The binding site on this bacterial peptidoglycan-binding domain-containing protein posed a problem of mixed chemistry. Hydrophobic side chains lay among acidic and basic ones, many on loops, so a binder had to cover the former while accommodating both kinds of charge. All structures and binding outcomes here were computed, and none was measured.

Target sequence: MPELSGPAWVGRFPTSTSTNDLSGNFRNNVDRFIFALEAGGARVSISATLRPPERAYLMHYSWRVARENLAPDSVPALAGVDIDWVHTNGAGETDISVSRVAARQMVAGYEIVYKPALSSNHTLGRAIDMTITNYVGKTFNDASNKATKVNSAVDLHTLGATFGVKKLASDPPHWSDNGH

Starting minibinder, 63 residues: MTPREYARQKLGATDDDIDALLDKARRGELRFSSDAYEAMERDPQLRRFMEWLLEEMRRYRRR

Modelled complex:
């Protein structure tokens, strides 16, 4: 029997904080960038890497049921996520109101403020959220092992780009293989 | 429209949903996804809503 939708799902399929879950060359590039930063005395705190597709599915459809009035019985299934989006009343009939409340509780638990994407650089292992501190005024080797002084956030973004780790300037912790 | 009106009308939020977000902002616990940050570049009302929440968080830090 699938498990009914609701806040008990929010902790399932947690977003990774490990660079080991990043894909292919981006993983190597991030590892090299972080090594260079730490060797130069910066501090790196990782808050997100891979978002499992199962988590993205749950976040996305909780939003669509709760906030966009998607019918609960219209949510497509995803292999490996044994969720039942359809709550029923005592007569076995679909209860849209209870189904929407359960989805709204999921949205609140995920702390979502805008419609989550099903696919993103995080679901593809091509993004990392990390906060880099203690870098101002320090010198780091870039990807070509050239000593580079970093005096600003823009200098930090330029340094990251030499490794193929590109900043999304509008999202403070977000870096990716394409800057998005 | 106001940020609260935007959230109600365009994001499907209840007043309770909005108040919970404000409470998290006031505790310095609010975070936005990359999806939200990218979307605000194309939606000025979303930007106003997000900036409204961020301003509440900054006021918390100044206390």
């Amino acid at each position: 029997m699938p498990e009914l939708s609701g806040p008990a799902w929010v902790g399932r399929f947690p977003t990774s904080t490990s660079t080991n879950d990043l894909s292919g060359n981006f993983r190597n590039n991030v590892d090299r960038f972080i090594f260079a930063l730490e060797a130069g005395g910066a501090r790196v705190s990782i808050s997100a890497t891979l978002r499992p597709p199962e988590r993205a599915y749950l976040m996305h459809y909780s939003w669509r049921v709760a906030r966009e009035n998607l019918a609960p019985d219209s949510v497509p299934a995803l292999a490996g996520v044994d969720i039942d989006w359809v709550h029923t009343n005592g007569a076995g009939e679909t209860d849209i109101s209870v189904s929407r409340v359960a989805a709204r509780q999921m949205v609140a638990g995920y702390e979502i403020v805008y419609k989550p994407a099903l696919s993103s650089n995080h679901t593809l292992g091509r993004a990392i959220d990390m906060t880099i501190t203690n870098y101002v005024g320090k010198t780091f080797n870039d990807a070509s092992n050239k000593a580079t002084k970093v005096n600003s956030a823009v200098d930090l973004h330029t340094l990251g780009a030499t490794f193929g780790v590109k900043k999304l300037a509008s999202d403070p912790p977000h870096w990716s293989d394409n800057g998005h | 429209m106001t940020p609260r009106e935007y959230a109600r009308q365009k994001l499907g939020a209840t007043d309770d949903d909005i108040d919970a977000l404000l409470d998290k902002a006031r505790r310095g616990e609010l975070r936005f996804s990359s999806d939200a940050y990218e979307a605000m570049e194309r939606d000025p009302q979303l930007r106003r809503f997000m900036e409204w929440l961020l301003e509440e968080m900054r006021r918390y830090r100044r206390r």

## Candidate 1: E29I

The E29I variant was predicted to bind on par with the starting design. Binder loop residue Glu29 had only grazed target Glu111, and isoleucine found no lasting partner, so little was at stake. The change was dropped.

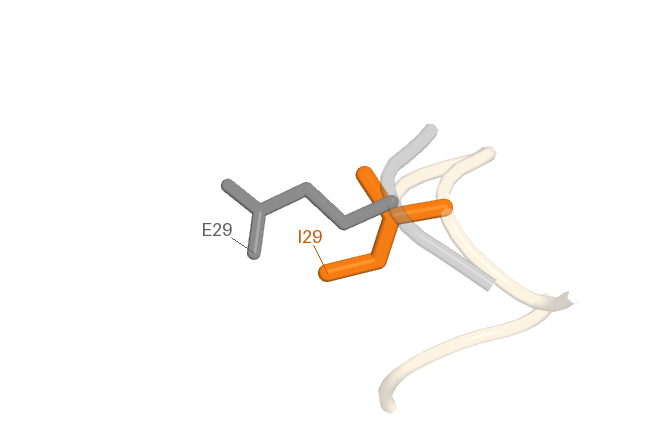
E29I, with the old side chain gray and the new one orange; target residues, blue in other close-ups, were too distant to draw. These views use one predicted model apiece and draw its polar contacts as dashes; the text counts only contacts that most of the models share.

## Candidate 2: D17E/F49M

With D17E/F49M, predicted binding got far better. In binder helix 2, Glu17 kept the aspartate's salt bridges to target Arg67 and Arg104, while in helix 4 Met49 brushed target Val113 as phenylalanine had. The longer acid may have reached the arginines more comfortably, but the contacts did not explain the gain or single out either change. Both were carried forward.

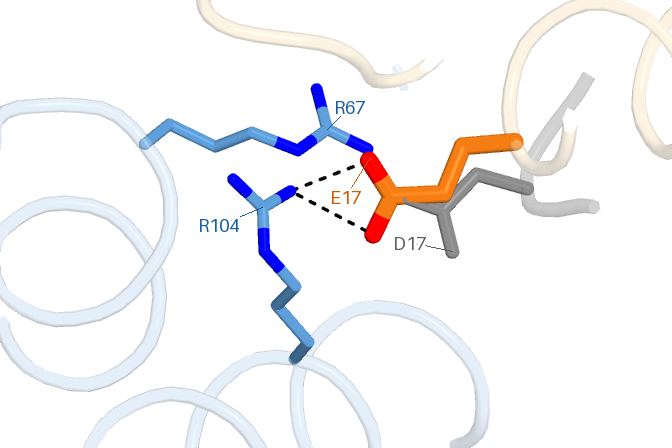
D17E with target Arg67 and Arg104.

## Candidate 3: S34L

The S34L variant was modelled as associating far less readily than the best design so far. In binder helix 3, Leu34 still rested on target His174 but lost the serine's backbone hydrogen bond to target Asp171. Binder Glu38 also stopped packing against target His180, suggesting that the extra bulk displaced the helix. Serine stayed.

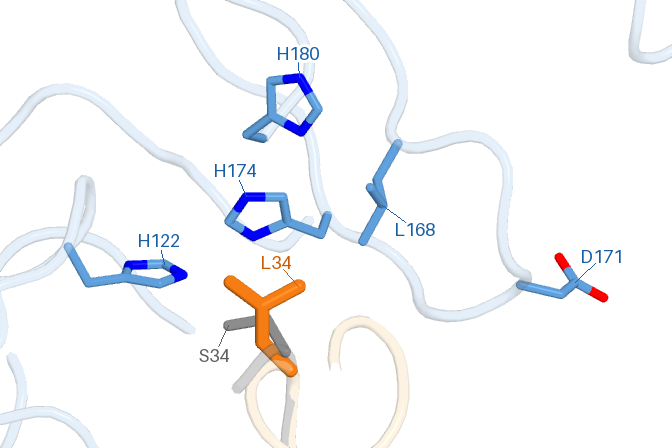
S34L with target Asp171, His174 and His180.

## Candidate 4: S33D

The computed verdict on S33D was essentially unchanged binding. This binder loop position traded a glancing contact with target Asp171 for a salt bridge to target Arg51. Binder Ser34, however, lost its hold on target Asp171 and His174, and binder Ala36 came off target Tyr114, perhaps cancelling the benefit. The candidate was set aside.

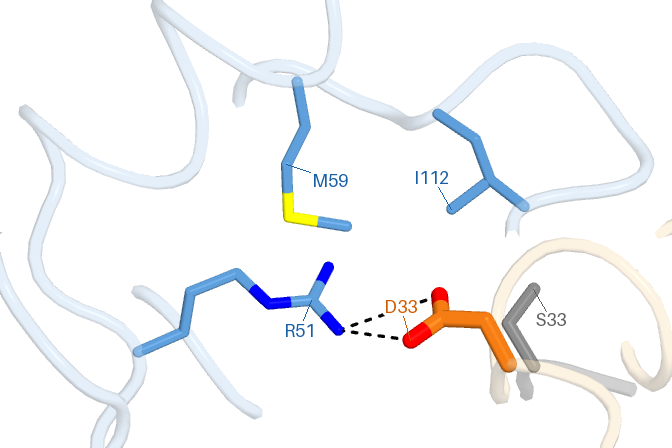
S33D with target Arg51, Met59 and Ile112.

## Candidate 5: A13E/E17K/R31M/F32L

Against the best design so far, A13E/E17K/R31M/F32L was predicted to make a far poorer binder. No reliable pose emerged, and nothing was kept. Lysine put a positive charge where binder Glu17 had paired with two target arginines, making repulsion plausible. Its effect could not be separated from the three loop changes, including replacement of binder Phe32, which had covered target Val113.

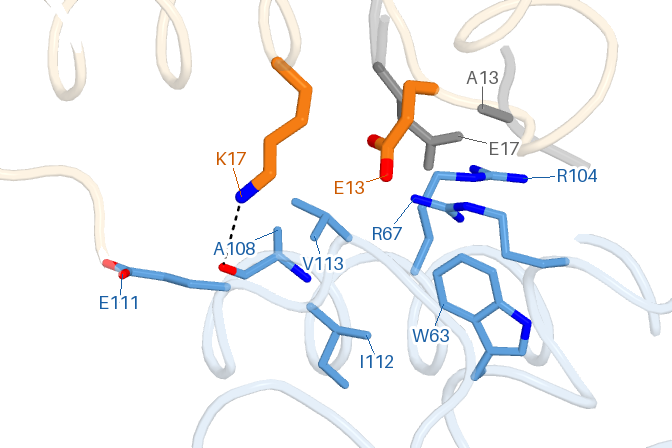
E17K and A13E with target Arg67, Arg104 and Val113.

## Candidate 6: L11Y/M40Y

The predicted binding of L11Y/M40Y was far weaker, and the binder could not be placed with confidence. In binder helix 1, Leu11 had nestled against target Trp63 and Tyr114, whereas Met40 in helix 3 only skimmed target Ser170. A tyrosine ring may have been too bulky at either position. Both changes were discarded.

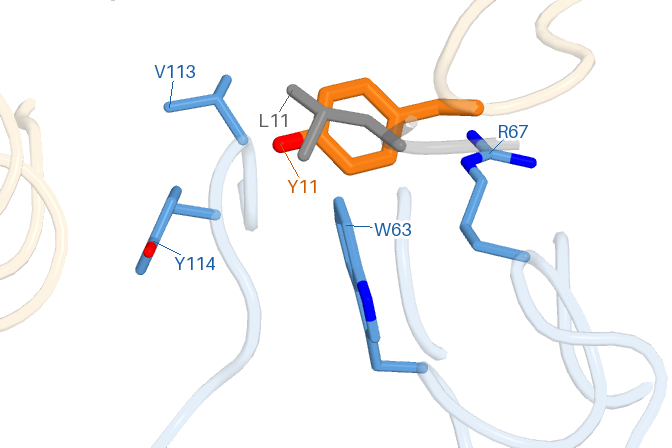
L11Y with target Trp63, Arg67 and Tyr114.

## Candidate 7: L11I

When it came to L11I, modelled binding got far worse. Binder Ile11 retained packing on target Trp63 and the backbone hydrogen bond to target Arg67, but lost target Tyr114. Elsewhere, binder Met49 settled on target Val113, while binder Ser34 lost its bond to target Asp171. Since the two isomers are similarly hydrophobic, shape probably mattered. Leucine stayed.

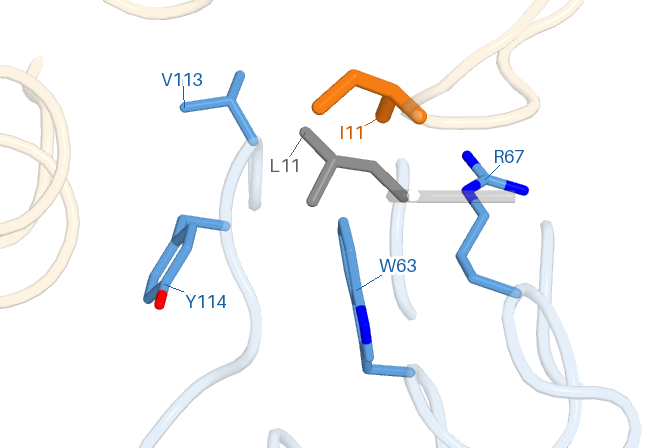
L11I with target Trp63, Arg67, Val113 and Tyr114.

## Candidate 8: L11W/G12D/E17K/Y37H

The L11W/G12D/E17K/Y37H variant was expected to associate far less readily, and its placement was uncertain. Besides binder Leu11 and Glu17, it replaced loop residue Gly12, whose backbone had bonded to target Arg104, and Tyr37 in helix 3, which had lain across target Ser170, Asp171 and Pro172. With so much disturbed, no single change could be blamed, and none was retained.

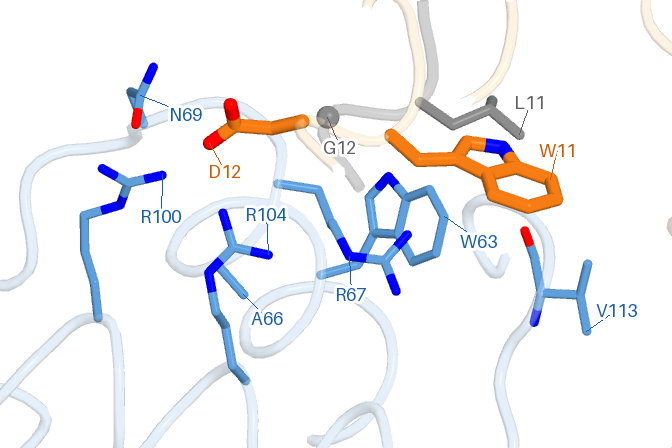
L11W and G12D, laid onto the earlier design's pose, with target Trp63, Arg67 and Arg104.

## Candidate 9: A13F/S33T/E41R/E55R

The predicted verdict on A13F/S33T/E41R/E55R was greatly reduced binding. Binder loop residue Phe13 gained packing against target Arg67 and Val113, while binder Thr33 and Arg41 made only faint contacts and Arg55 no steady one. In binder helix 3, Ser34, Ala36 and Glu38 lost contacts with target Asp171, Tyr114 and His180, respectively. That loosening may have outweighed the new packing, and the set was dropped.

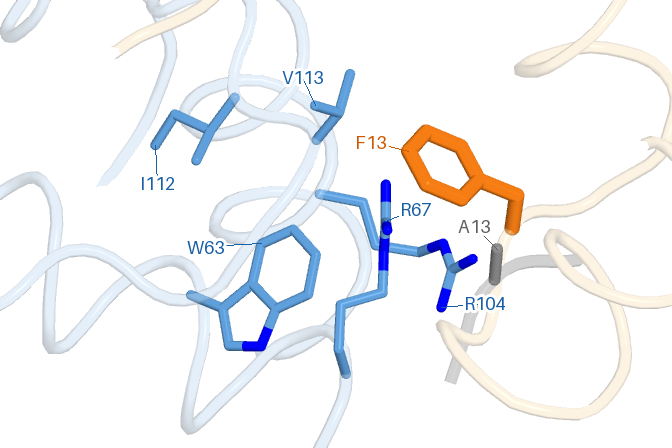
A13F with target Arg67, Arg104 and Val113.

## Candidate 10: E29R/F32I/S33D/R48A

Against the best design so far, E29R/F32I/S33D/R48A was predicted to make a better binder, and all four changes were carried forward. In the binder loop, Arg29 brushed target Glu111, Ile32 took over the packing on target Val113, and Asp33 paired with target Arg51. Binder position 48 still made no steady contact.

Unchanged binder neighbours joined in, with Leu30 meeting target Val113 and Arg31 forming a salt bridge to target Asp129. Because S33D alone had been neutral, the gain probably needed at least one other change, perhaps to reseat the loop.

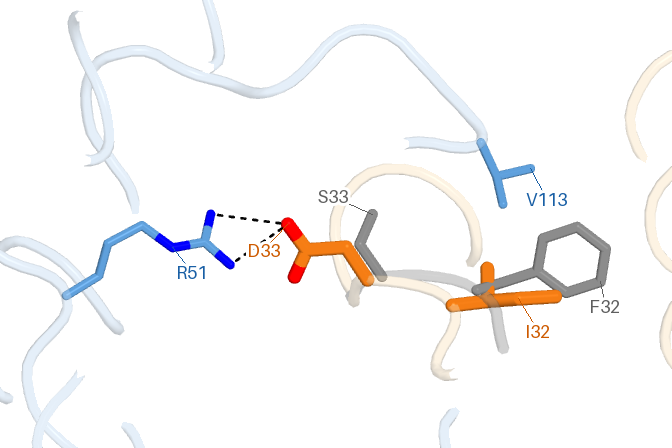
F32I and S33D with target Arg51 and Val113.

## Candidate 11: R26A

The computed binding of R26A was on par with that of the best design so far. Neither arginine nor alanine engaged the target steadily from this position in binder helix 2, which fitted the outcome. Arginine remained.

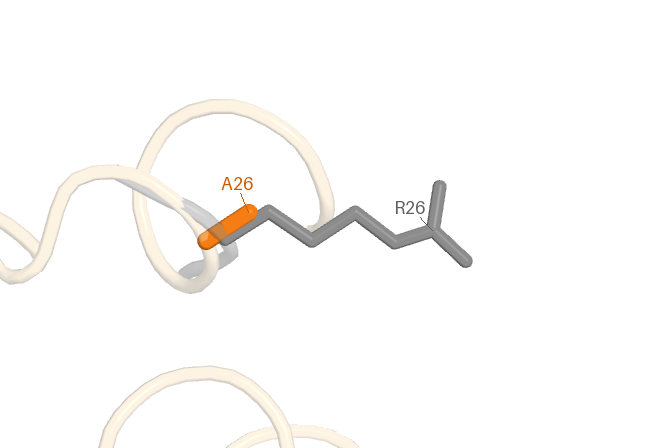
R26A, with no target residue near enough to draw.

## Candidate 12: W52L

With W52L, predicted binding got better, and the change was kept. Neither side chain at this position in binder helix 4 held a steady target contact. Binder Leu21 nevertheless gained packing on target Glu111, while binder Leu30 withdrew from target Val113. The benefit was presumably indirect, with the smaller residue perhaps letting the helices settle differently.

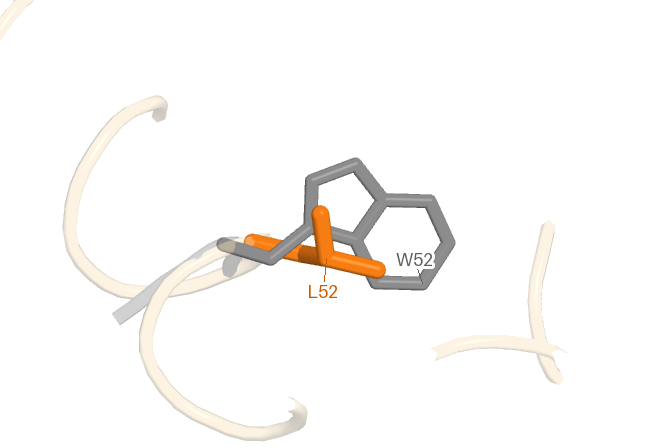
W52L, with no target residue within drawing distance.

## Candidate 13: L30Y

The L30Y variant was modelled as associating far less readily and was not kept. Where binder loop residue Leu30 had grazed target Glu111, tyrosine pressed against it and hydrogen-bonded to its backbone. Binder Asp35 also gained a salt bridge to target Arg51. These added contacts left the decline unexplained.

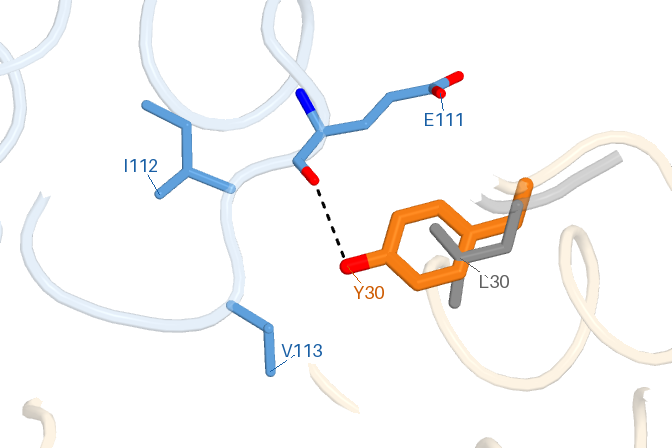
L30Y with target Glu111, Ile112 and Val113.

## Candidate 14: A13Q/L53M

The computed verdict on A13Q/L53M was reduced binding. Binder Gln13 leaned on target Arg67, which alanine had scarcely reached. In binder helix 4, Met53 preserved the leucine's contact with target Val113, and Met50 joined it. The contacts offered no clear reason for the loss, and neither change was adopted.

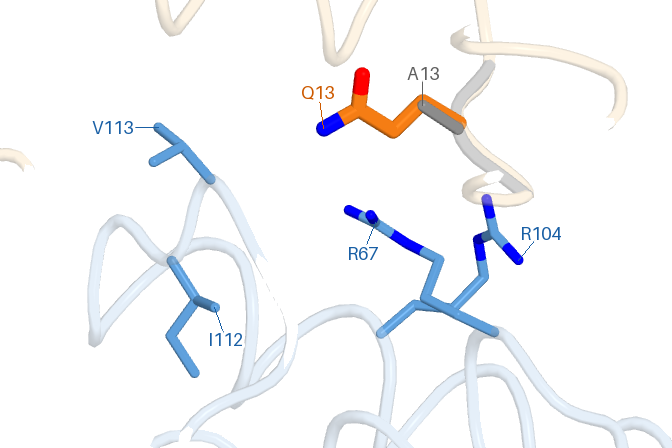
A13Q with target Arg67, Arg104 and Val113.

## Candidate 15: A13I/R31Y/E41L/M49R

Against the best design so far, A13I/R31Y/E41L/M49R was predicted to make a far poorer binder, without a dependable pose. Tyrosine could not reproduce the salt bridges from binder Arg31 to target Asp129 and Asp171, nor leucine the hydrogen bond from binder Glu41 to target Ser170. Binder position 49 also acquired a charge near hydrophobic target Val113. Any of the changes could have contributed, and all were dropped.

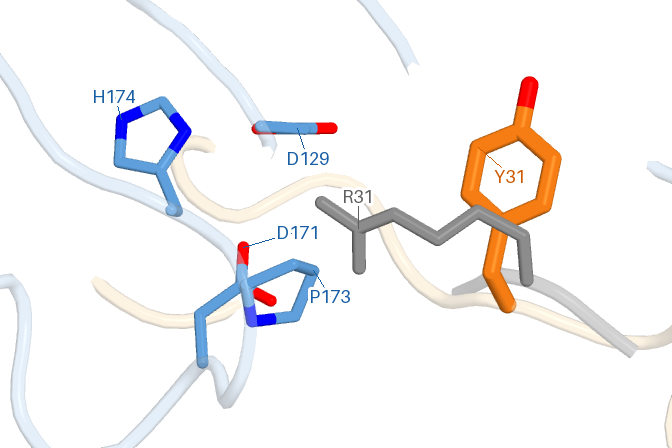
R31Y, laid onto the earlier design's pose, with target Asp129, Asp171 and Pro173.

## Candidate 16: L11I/L30K/A36W/M50I

The predicted binding of L11I/L30K/A36W/M50I was far weaker, with no trustworthy placement. L11I had already been costly alone in an earlier design. Binder Leu30, Ala36 and Met50 had lightly touched target Glu111, Tyr114 and Val113, respectively, and tryptophan in place of alanine may have added crowding. The set was discarded.

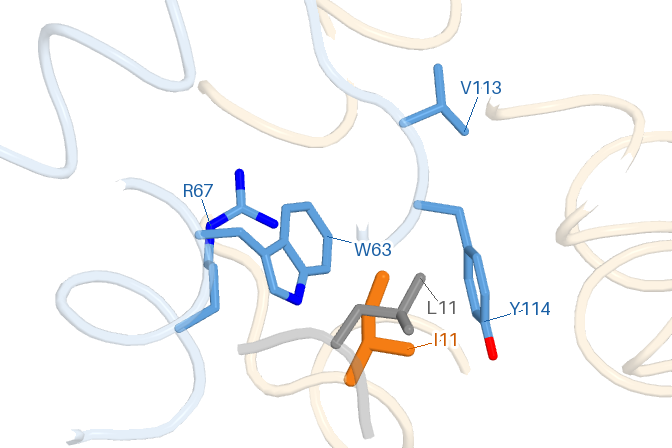
L11I, laid onto the earlier design's pose, with target Trp63, Arg67 and Tyr114.

## What the predictions favored

The best design overall was candidate 12, carrying D17E/E29R/F32I/S33D/R48A/F49M/W52L. It was predicted to bind far better than the start, with a confidently modelled interface.

Final sequence: MTPREYARQKLGATDDEIDALLDKARRGRLRIDSDAYEAMERDPQLRAMMELLLEEMRRYRRR

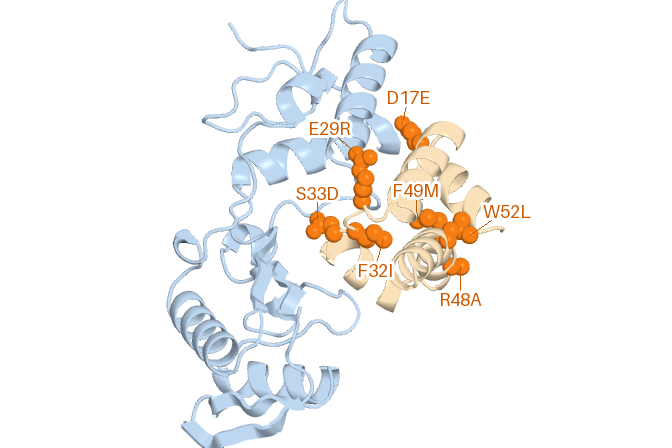
The final complex, with the target pale blue, the binder pale orange and side chains that differ from the start as orange spheres.

The predictions favored well-fitted hydrophobic side chains, most clearly binder Leu11 against target Trp63 and Tyr114. Binder Leu21, Ile32 and Leu53 covered target Val113, while binder Ala39 and Leu46 met target Tyr114. Complementary charges accompanied this packing: binder Glu17 for target Arg67 and Arg104, binder Lys24 for target Glu111, binder Arg31 for target Asp129 and Asp171, and binder Asp33 for target Arg51. Binder helix 3 supplied a small Ser34 beside target His174, an aromatic Tyr37 over target Pro172, and hydrogen bonds from its acidic Asp35, Glu38 and Glu41 to target Ala117, His180 and Ser170.

On the evidence of single changes, the binder residues to avoid were isoleucine at 11, tyrosine at 30 and leucine at 34. Lysine at 17, aromatics at 11 and larger residues at 13 also fared poorly, though only in combinations. Overall, the predictions favored preserving fit and charge pairing over simply adding contacts.